The target is a STAS domain-containing protein from Actinomycetes.

Target sequence: MTENSLTVPAYNPAIGVVAPAEGGTVTVEIVDGSVEIFGDSAGLRDLARMCLALADPRAPDGAHIHLDAGINPLDHGSASLMLARHSLPPTP

Starting minibinder: NIENPLTDDIEEVQEVARRLEEYKAGLARGDPEPETEAYANELFKYVFYRYGGLDDPEGFDIKTLSDEDIQLSAAFAEQLIDRNLEYLAQ

Structure prediction before any mutation:
């Protein structure tokens, strides 16, 4: 098969968008005001799963996932990241 | 304000791991001890709120979870703990 696919659990109001990771590694760097995201295949898939899980129509406004260096797919040398779902206010 | 169980003190995080293993052992027997279940409740609540997108942590109650949700919760928490221990061991 040549397709690339991901499976994520449906949003669950009891536990959120919980999905165990494939165990990849991601590093986030901020270079000249730009965010650069590096990861192995599993790490990039883990990040994509988090985005897909938050995209579930049933996920509430304000749902978010913190990614901390050295805890979830982020390497200990990574900047921290937060993924959030919400109705955005106008940008400044 | 409940403290984050995934700290920068390796001995504290090792204790978190041990407490989770006790809860998992109780699940396998079909009768987790009340103290161990209460601990797992607090652990899962904070892990889901910070890392799992849980919107209302005050409403979290481990006793209302399905068997599937409990297994998913334990696996998720274990991965975070193991990653944290790996980081702290460096």
């Amino acid at each position: 098969m040549t397709e690339n696919s991901l499976t994520v659990p449906a949003y669950n109001p009891a536990i959120g968008v919980v999905a165990p990771a494939e165990g990849g590694t991601v590093t986030v760097e901020i270079v000249d005001g730009s965010v650069e995201i590096f990861g192995d295949s599993a790490g990039l898939r883990d990040l994509a799963r988090m985005c897909l899980a938050l995209a579930d129509p049933r996920a509430p406004d304000g749902a978010h996932i913190h990614l901390d260096a050295g805890i979830n797919p982020l390497d200990h040398g990574s900047a921290s990241l937060m993924l959030a779902r919400h109705s955005l206010p106008p940008t400044p | 304000n409940i403290e984050n169980p995934l700290t920068d003190d390796i001995e504290e995080v090792q204790e978190v791991a041990r407490r989770l293993e006790e809860y998992k052992a109780g699940l396998a027997r079909g009768d987790p001890e009340p103290e161990t279940e209460a601990y797992a409740n607090e652990l899962f609540k904070y892990v889901f709120y910070r890392y799992g997108g849980l919107d209302d942590p005050e409403g979290f109650d481990i006793k209302t979870l399905s068997d599937e949700d409990i297994q998913l919760s334990a696996a998720f928490a274990e991965q975070l703990i193991d990653r944290n221990l790996e980081y702290l061991a460096q």

All structures and binding outcomes here come from computation, and nothing has been measured.

Round 1 tries p.Tyr87Leu, and the binder's predicted hold on the target is weaker. Tyr87, in the binder's third helix, rests against target Gly70 and His76, whereas leucine reaches only Gly70. The shorter side chain probably covers too little of this loop. The starting design remains the parent, the running best on which edits are made.

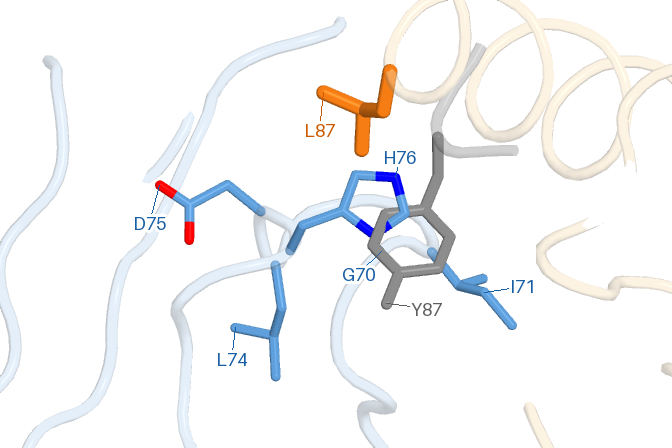
Binder edit p.Tyr87Leu, with the old side chain gray, the new one orange and target residues including Gly70 and His76 blue. Only one of the repeated predictions is pictured each time, with dashes for its possible hydrogen bonds; the text counts only contacts that most of the models share.

In round 2, p.Arg50Tyr/p.Leu80Ile decreases the binder's predicted affinity. In the parent, Arg50 of helix 2 forms a salt bridge with target Asp68, and Leu80 of helix 3 touches target Ile71 and Asn72. Tyrosine cannot supply that charge, but the variant has no reliably modelled pose to check this against.

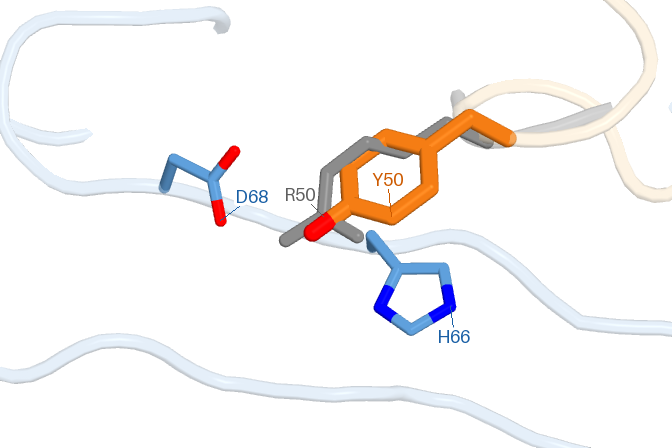
Binder edit p.Arg50Tyr beside target His66 and Asp68.

For round 3's p.Asp55Thr variant, the interface is predicted to bind better. This binder loop residue keeps its contact with target Pro60 and adds Ala63 on the adjoining strand. Threonine's methyl group plausibly suits these nonpolar neighbours better than a carboxylate does. Elsewhere, binder Asn84 gains a hydrogen bond to the backbone of target Gly70. The edit carries forward.

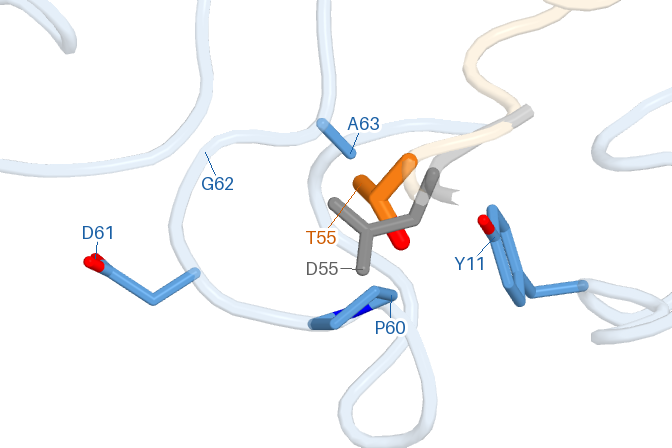
Binder edit p.Asp55Thr with target Tyr11, Pro60 and Ala63.

Round 4 applies p.Arg50Tyr/p.Leu80Ile to the new parent, and the modelled hold is much weaker. Binder Tyr50 keeps the backbone hydrogen bond with target His66, but the salt bridge to target Asp68 is gone. Binder Ile80 still touches target Ile71, so I suspect the missing charge, although neither edit is tested alone.

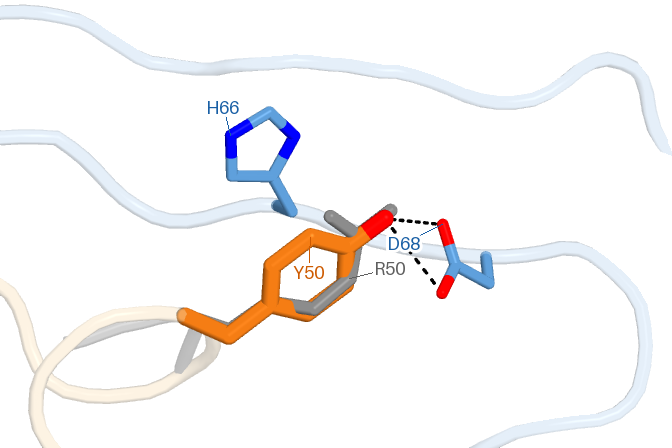
Target His66 and Asp68 around binder edit p.Arg50Tyr.

In round 5, p.Arg83Leu/p.Tyr87Phe sharply decreases the computed affinity. Arg83, in binder helix 3, hydrogen bonds to the target backbone at Gly24, Asn72 and Pro73, tying two loops together. A leucine side chain cannot do that. Meanwhile, the ring at binder position 87 moves from target Ala69, Gly70 and His76 to Ile71, Asn72 and Pro73. Either change could contribute.

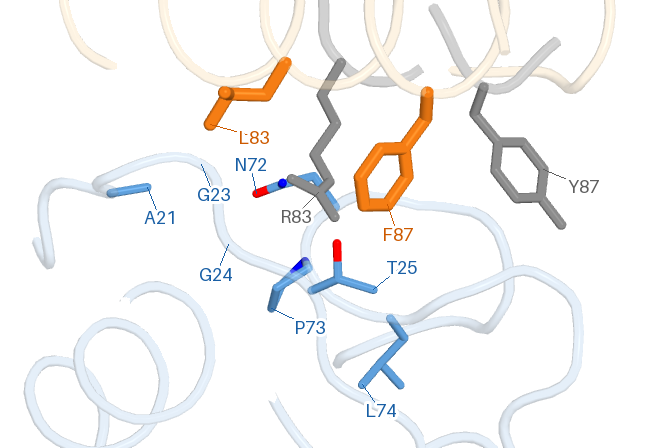
Binder edits p.Arg83Leu/p.Tyr87Phe with target Gly23, Gly24, Asn72 and Pro73.

With p.Ala25Arg/p.Gly52Ala in round 6, the interface is expected to bind better. Position 25 in binder helix 1 has no consistent target contact before or after, and binder loop position 52 keeps its backbone hydrogen bond with target Val17. The contacts don't explain the gain, though alanine might stiffen the loop. Both edits join the parent.

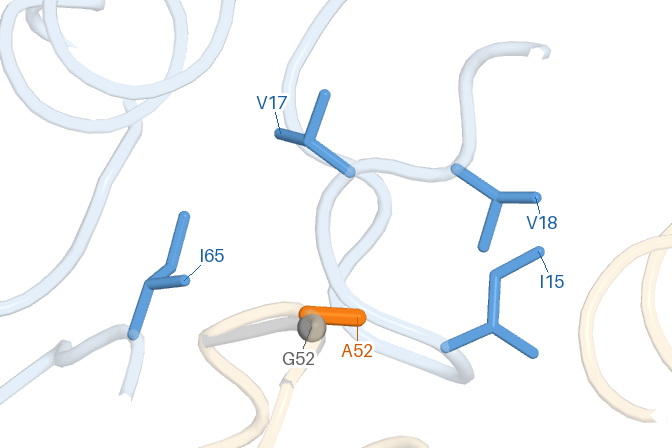
Binder edit p.Gly52Ala near target Ile15, Val17, Val18 and Ile65.

In round 7's p.Ala52Gly/p.Arg83Tyr variant, the predicted hold is far weaker. Binder Tyr83 lies along target Gly70 through Pro73 and still bonds to the Pro73 backbone, but loses arginine's hydrogen bonds to target Gly24 and Asn72. Binder Gly52 retains its bond with target Val17. Lost polar contacts and a more flexible loop may both matter.

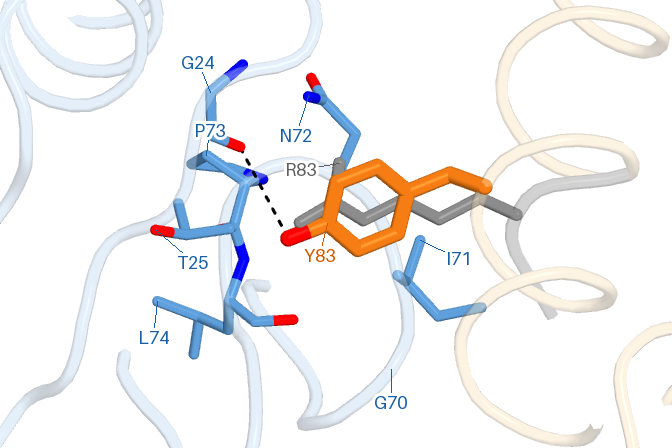
Binder edit p.Arg83Tyr with target Gly24 and Gly70 through Leu74.

Round 8 introduces p.Tyr51Ile/p.Asn84Thr, which greatly lowers the predicted affinity. The parent's Tyr51, in helix 2, hydrogen bonds to target Asp68 and leans on His66 and Ile71. Its Asn84, in helix 3, meets target Gly70 and Ile71. Isoleucine lacks tyrosine's ring and hydroxyl, but the variant cannot be placed with confidence, so the cause stays uncertain.

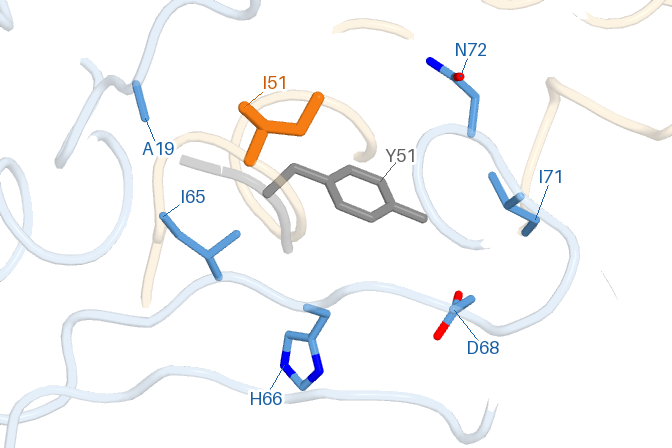
Binder edit p.Tyr51Ile with target His66, Asp68 and Ile71.

For p.Tyr49Ser/p.Tyr87Phe in round 9, the modelled interface binds worse. Tyr49 in binder helix 2 sits against target His64 and makes a backbone hydrogen bond to it, while serine only grazes it. Binder Phe87 keeps target Gly70 but loses Ala69 and His76. Thinner contact at either site could account for the drop.

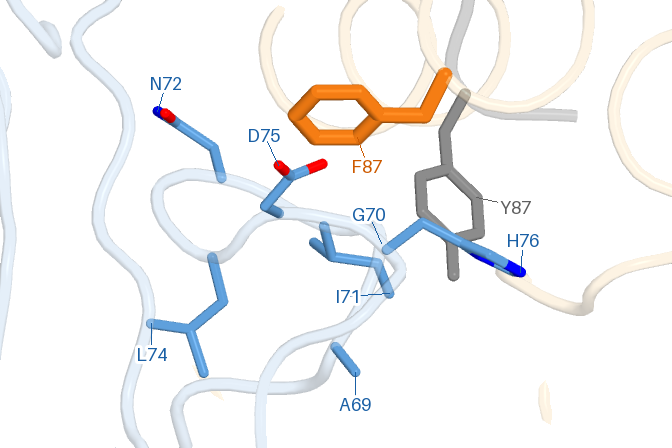
Binder edit p.Tyr87Phe beside target Ala69, Gly70 and His76.

Round 10 brings p.Leu6Phe/p.Phe48Leu, and the computed hold is stronger. Binder loop position 6 still touches target Ile71, now with a larger hydrophobic surface. Leu48 in binder helix 2 keeps target Ile15 but gives up Val18, and binder Leu72 also comes against Ile15. The hydrophobic fit may be better overall, though neither edit can take sole credit. Both carry forward.

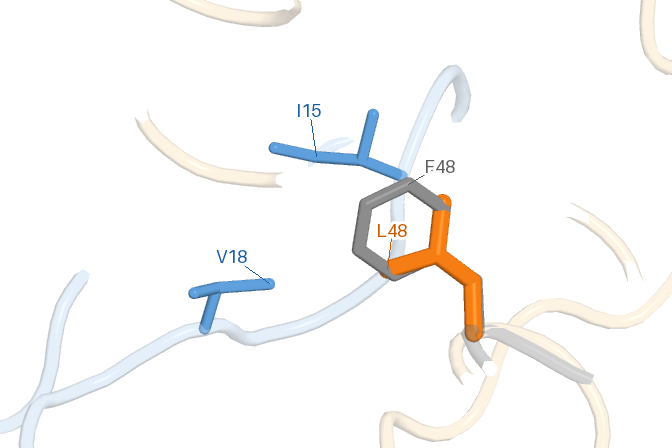
Binder edit p.Phe48Leu with target Ile15 and Val18.

In round 11, p.Ala52Ser leaves the predicted affinity about the same. The binder's serine keeps the backbone bond with target Val17 and adds a hydrogen bond to the backbone of target Ile15. That bond may only repay the cost of stripping water from the hydroxyl. The parent keeps Ala52.

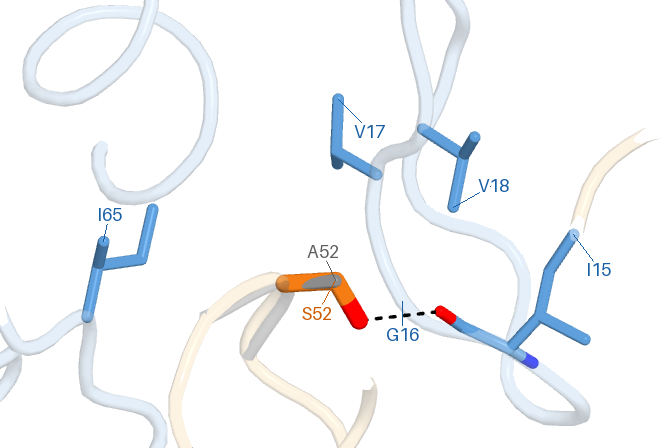
Binder edit p.Ala52Ser alongside target Ile15 through Val18.

For round 12's p.Tyr49Arg variant, the interface is predicted to bind much as before. Binder Arg49 makes only glancing contact with target His64, which suggests that tyrosine's closer fit there is dispensable. That also cautions against blaming round 9 on this contact alone. The parent keeps Tyr49.

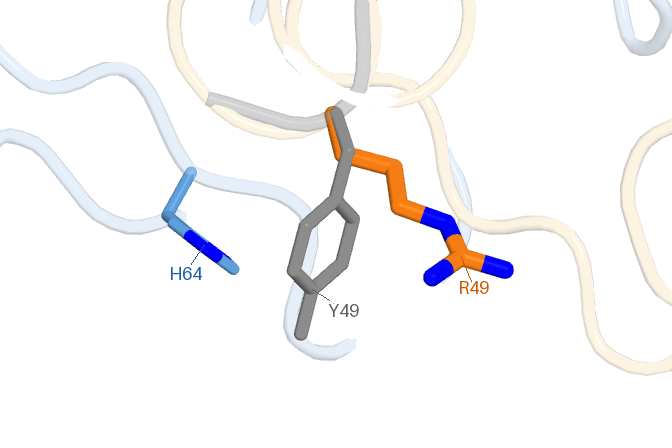
Binder edit p.Tyr49Arg next to target His64.

With p.Arg83Asp in round 13, the binder's expected hold is weaker. Aspartate hydrogen bonds to target Asn72, but gives up the backbone bonds to target Gly24 and Pro73 and the packing against Ile71 and Pro73. This edit isolates binder position 83, and suggests that the site prefers a long hydrogen bond donor that can reach both loops.

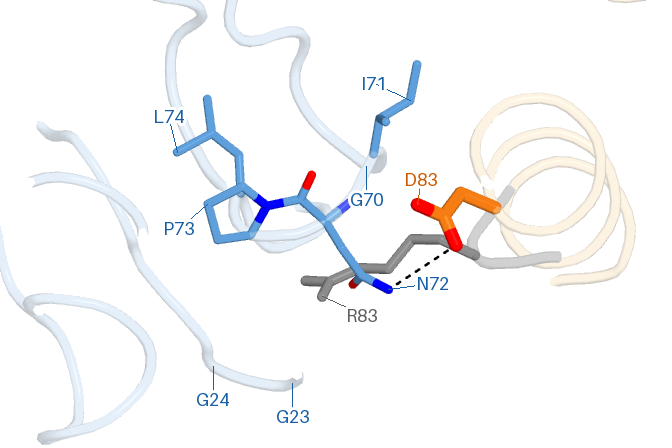
Binder edit p.Arg83Asp with target Gly24, Ile71, Asn72 and Pro73.

In round 14, p.Gly53Met/p.Asp69His steeply decreases the modelled affinity. The parent's loop residue Gly53 makes backbone hydrogen bonds to target Tyr11 and His64, while its Asp69, in helix 3, bonds to target Asn12 and touches Ile15. Methionine might crowd the close backbone approach, but without a trustworthy pose for the variant that is a guess.

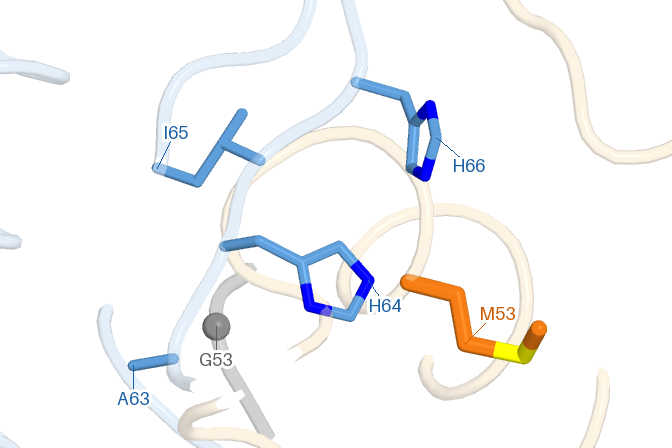
Binder edit p.Gly53Met, laid onto the parent's pose, with target Ala63 through His66.

For p.Phe6Val/p.Asp69Phe in round 15, the interface is computed to bind far worse. Binder Val6 makes no lasting contact with the target, leaving target Ile71 less covered. Binder Phe69 touches target Asn12 and Ile15 but cannot replace aspartate's hydrogen bond. Both losses are plausible causes.

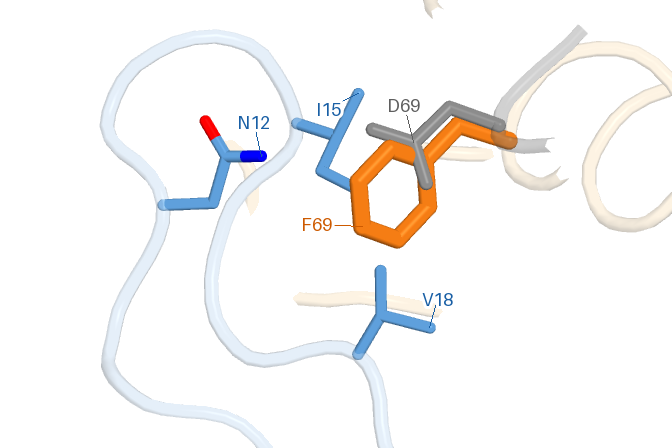
Binder edit p.Asp69Phe, with the parent laid onto the new pose, near target Asn12, Ile15 and Val18.

Round 16 tries p.Leu48Phe/p.Arg83Tyr, and the predicted hold is weaker. Binder Phe48 regains target Val18, and binder Tyr83 adds contact with target Gly70 while dropping the hydrogen bond to target Gly24. Extra packing apparently doesn't make up for that link, although restoring phenylalanine may carry its own cost.

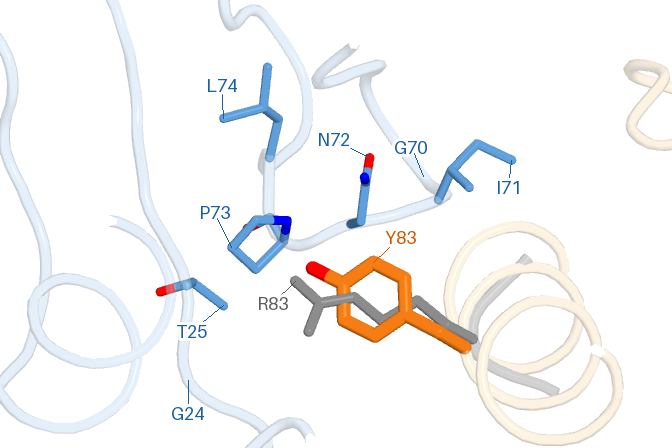
Target Gly24, Gly70, Ile71 and Pro73 around binder edit p.Arg83Tyr.

In round 17, p.Ala52Leu/p.Gln90Arg greatly decreases the expected affinity. Binder Leu52 presses against target Val17 and Val18, while binder Leu54 and Phe76 lose target Ile15 and Val18 respectively, perhaps displaced by its bulk. At the binder's C-terminus, Arg90 trades glutamine's hydrogen bond and packing with target His76 for a salt bridge to target Asp75. The parent stands.

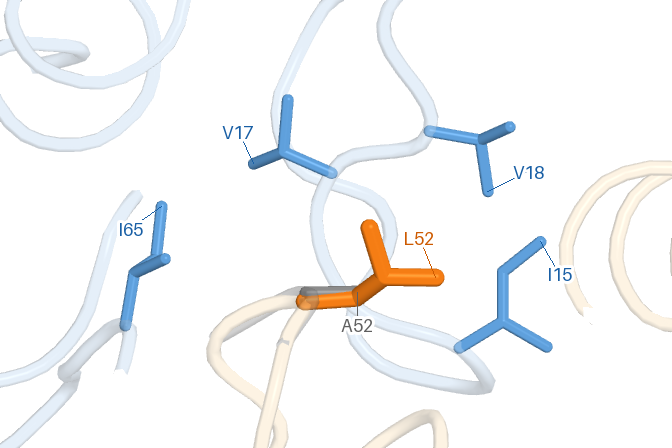
Binder edit p.Ala52Leu among target Ile15, Val17, Val18 and Ile65.

The best design overall carries p.Leu6Phe/p.Ala25Arg/p.Phe48Leu/p.Gly52Ala/p.Asp55Thr. It is predicted to bind far better than the start, with a confidently modelled interface.

Final sequence: NIENPFTDDIEEVQEVARRLEEYKRGLARGDPEPETEAYANELFKYVLYRYAGLTDPEGFDIKTLSDEDIQLSAAFAEQLIDRNLEYLAQ

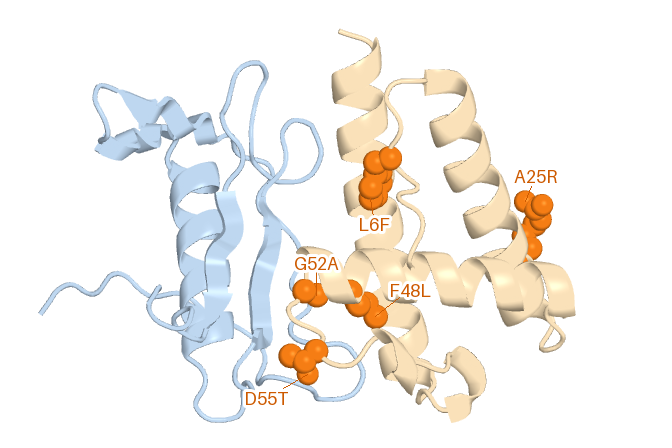
The whole final complex, with the target pale blue, the binder pale orange and side chains that differ from the start as orange spheres.

For this target, the predictions favor a binder whose residues 49 to 53 make backbone hydrogen bonds to target His64, His66, Val17 and Tyr11. That segment does best with Gly53, a small alanine or serine at 52, and Arg50 and Tyr51 engaging target Asp68. Just beyond it, threonine beats aspartate at binder position 55.

They also favor hydrophobic cover for target Ile15, from binder Leu48, Leu54, Leu65 and Leu72, for target Val18, from binder Phe76, and for target Ile71, from binder Phe6 and Leu80. Among the polar contacts, binder Arg83 has the clearest support, linking the backbones of two target loops, and every variant replacing it fares worse. The preferred design also keeps binder Asp69 on target Asn12, binder Asn84 on target Gly70, and binder Tyr87 and Gln90 on target His76.

Single edits argue against aspartate at binder position 83 and leucine at 87. Paired edits suggest, less firmly, avoiding bulk at 52 and 53, a short side chain at 6, and removal of the charge at 50 or 69. An added contact alone is no assurance of better predicted binding, especially if it displaces an existing hydrogen bond.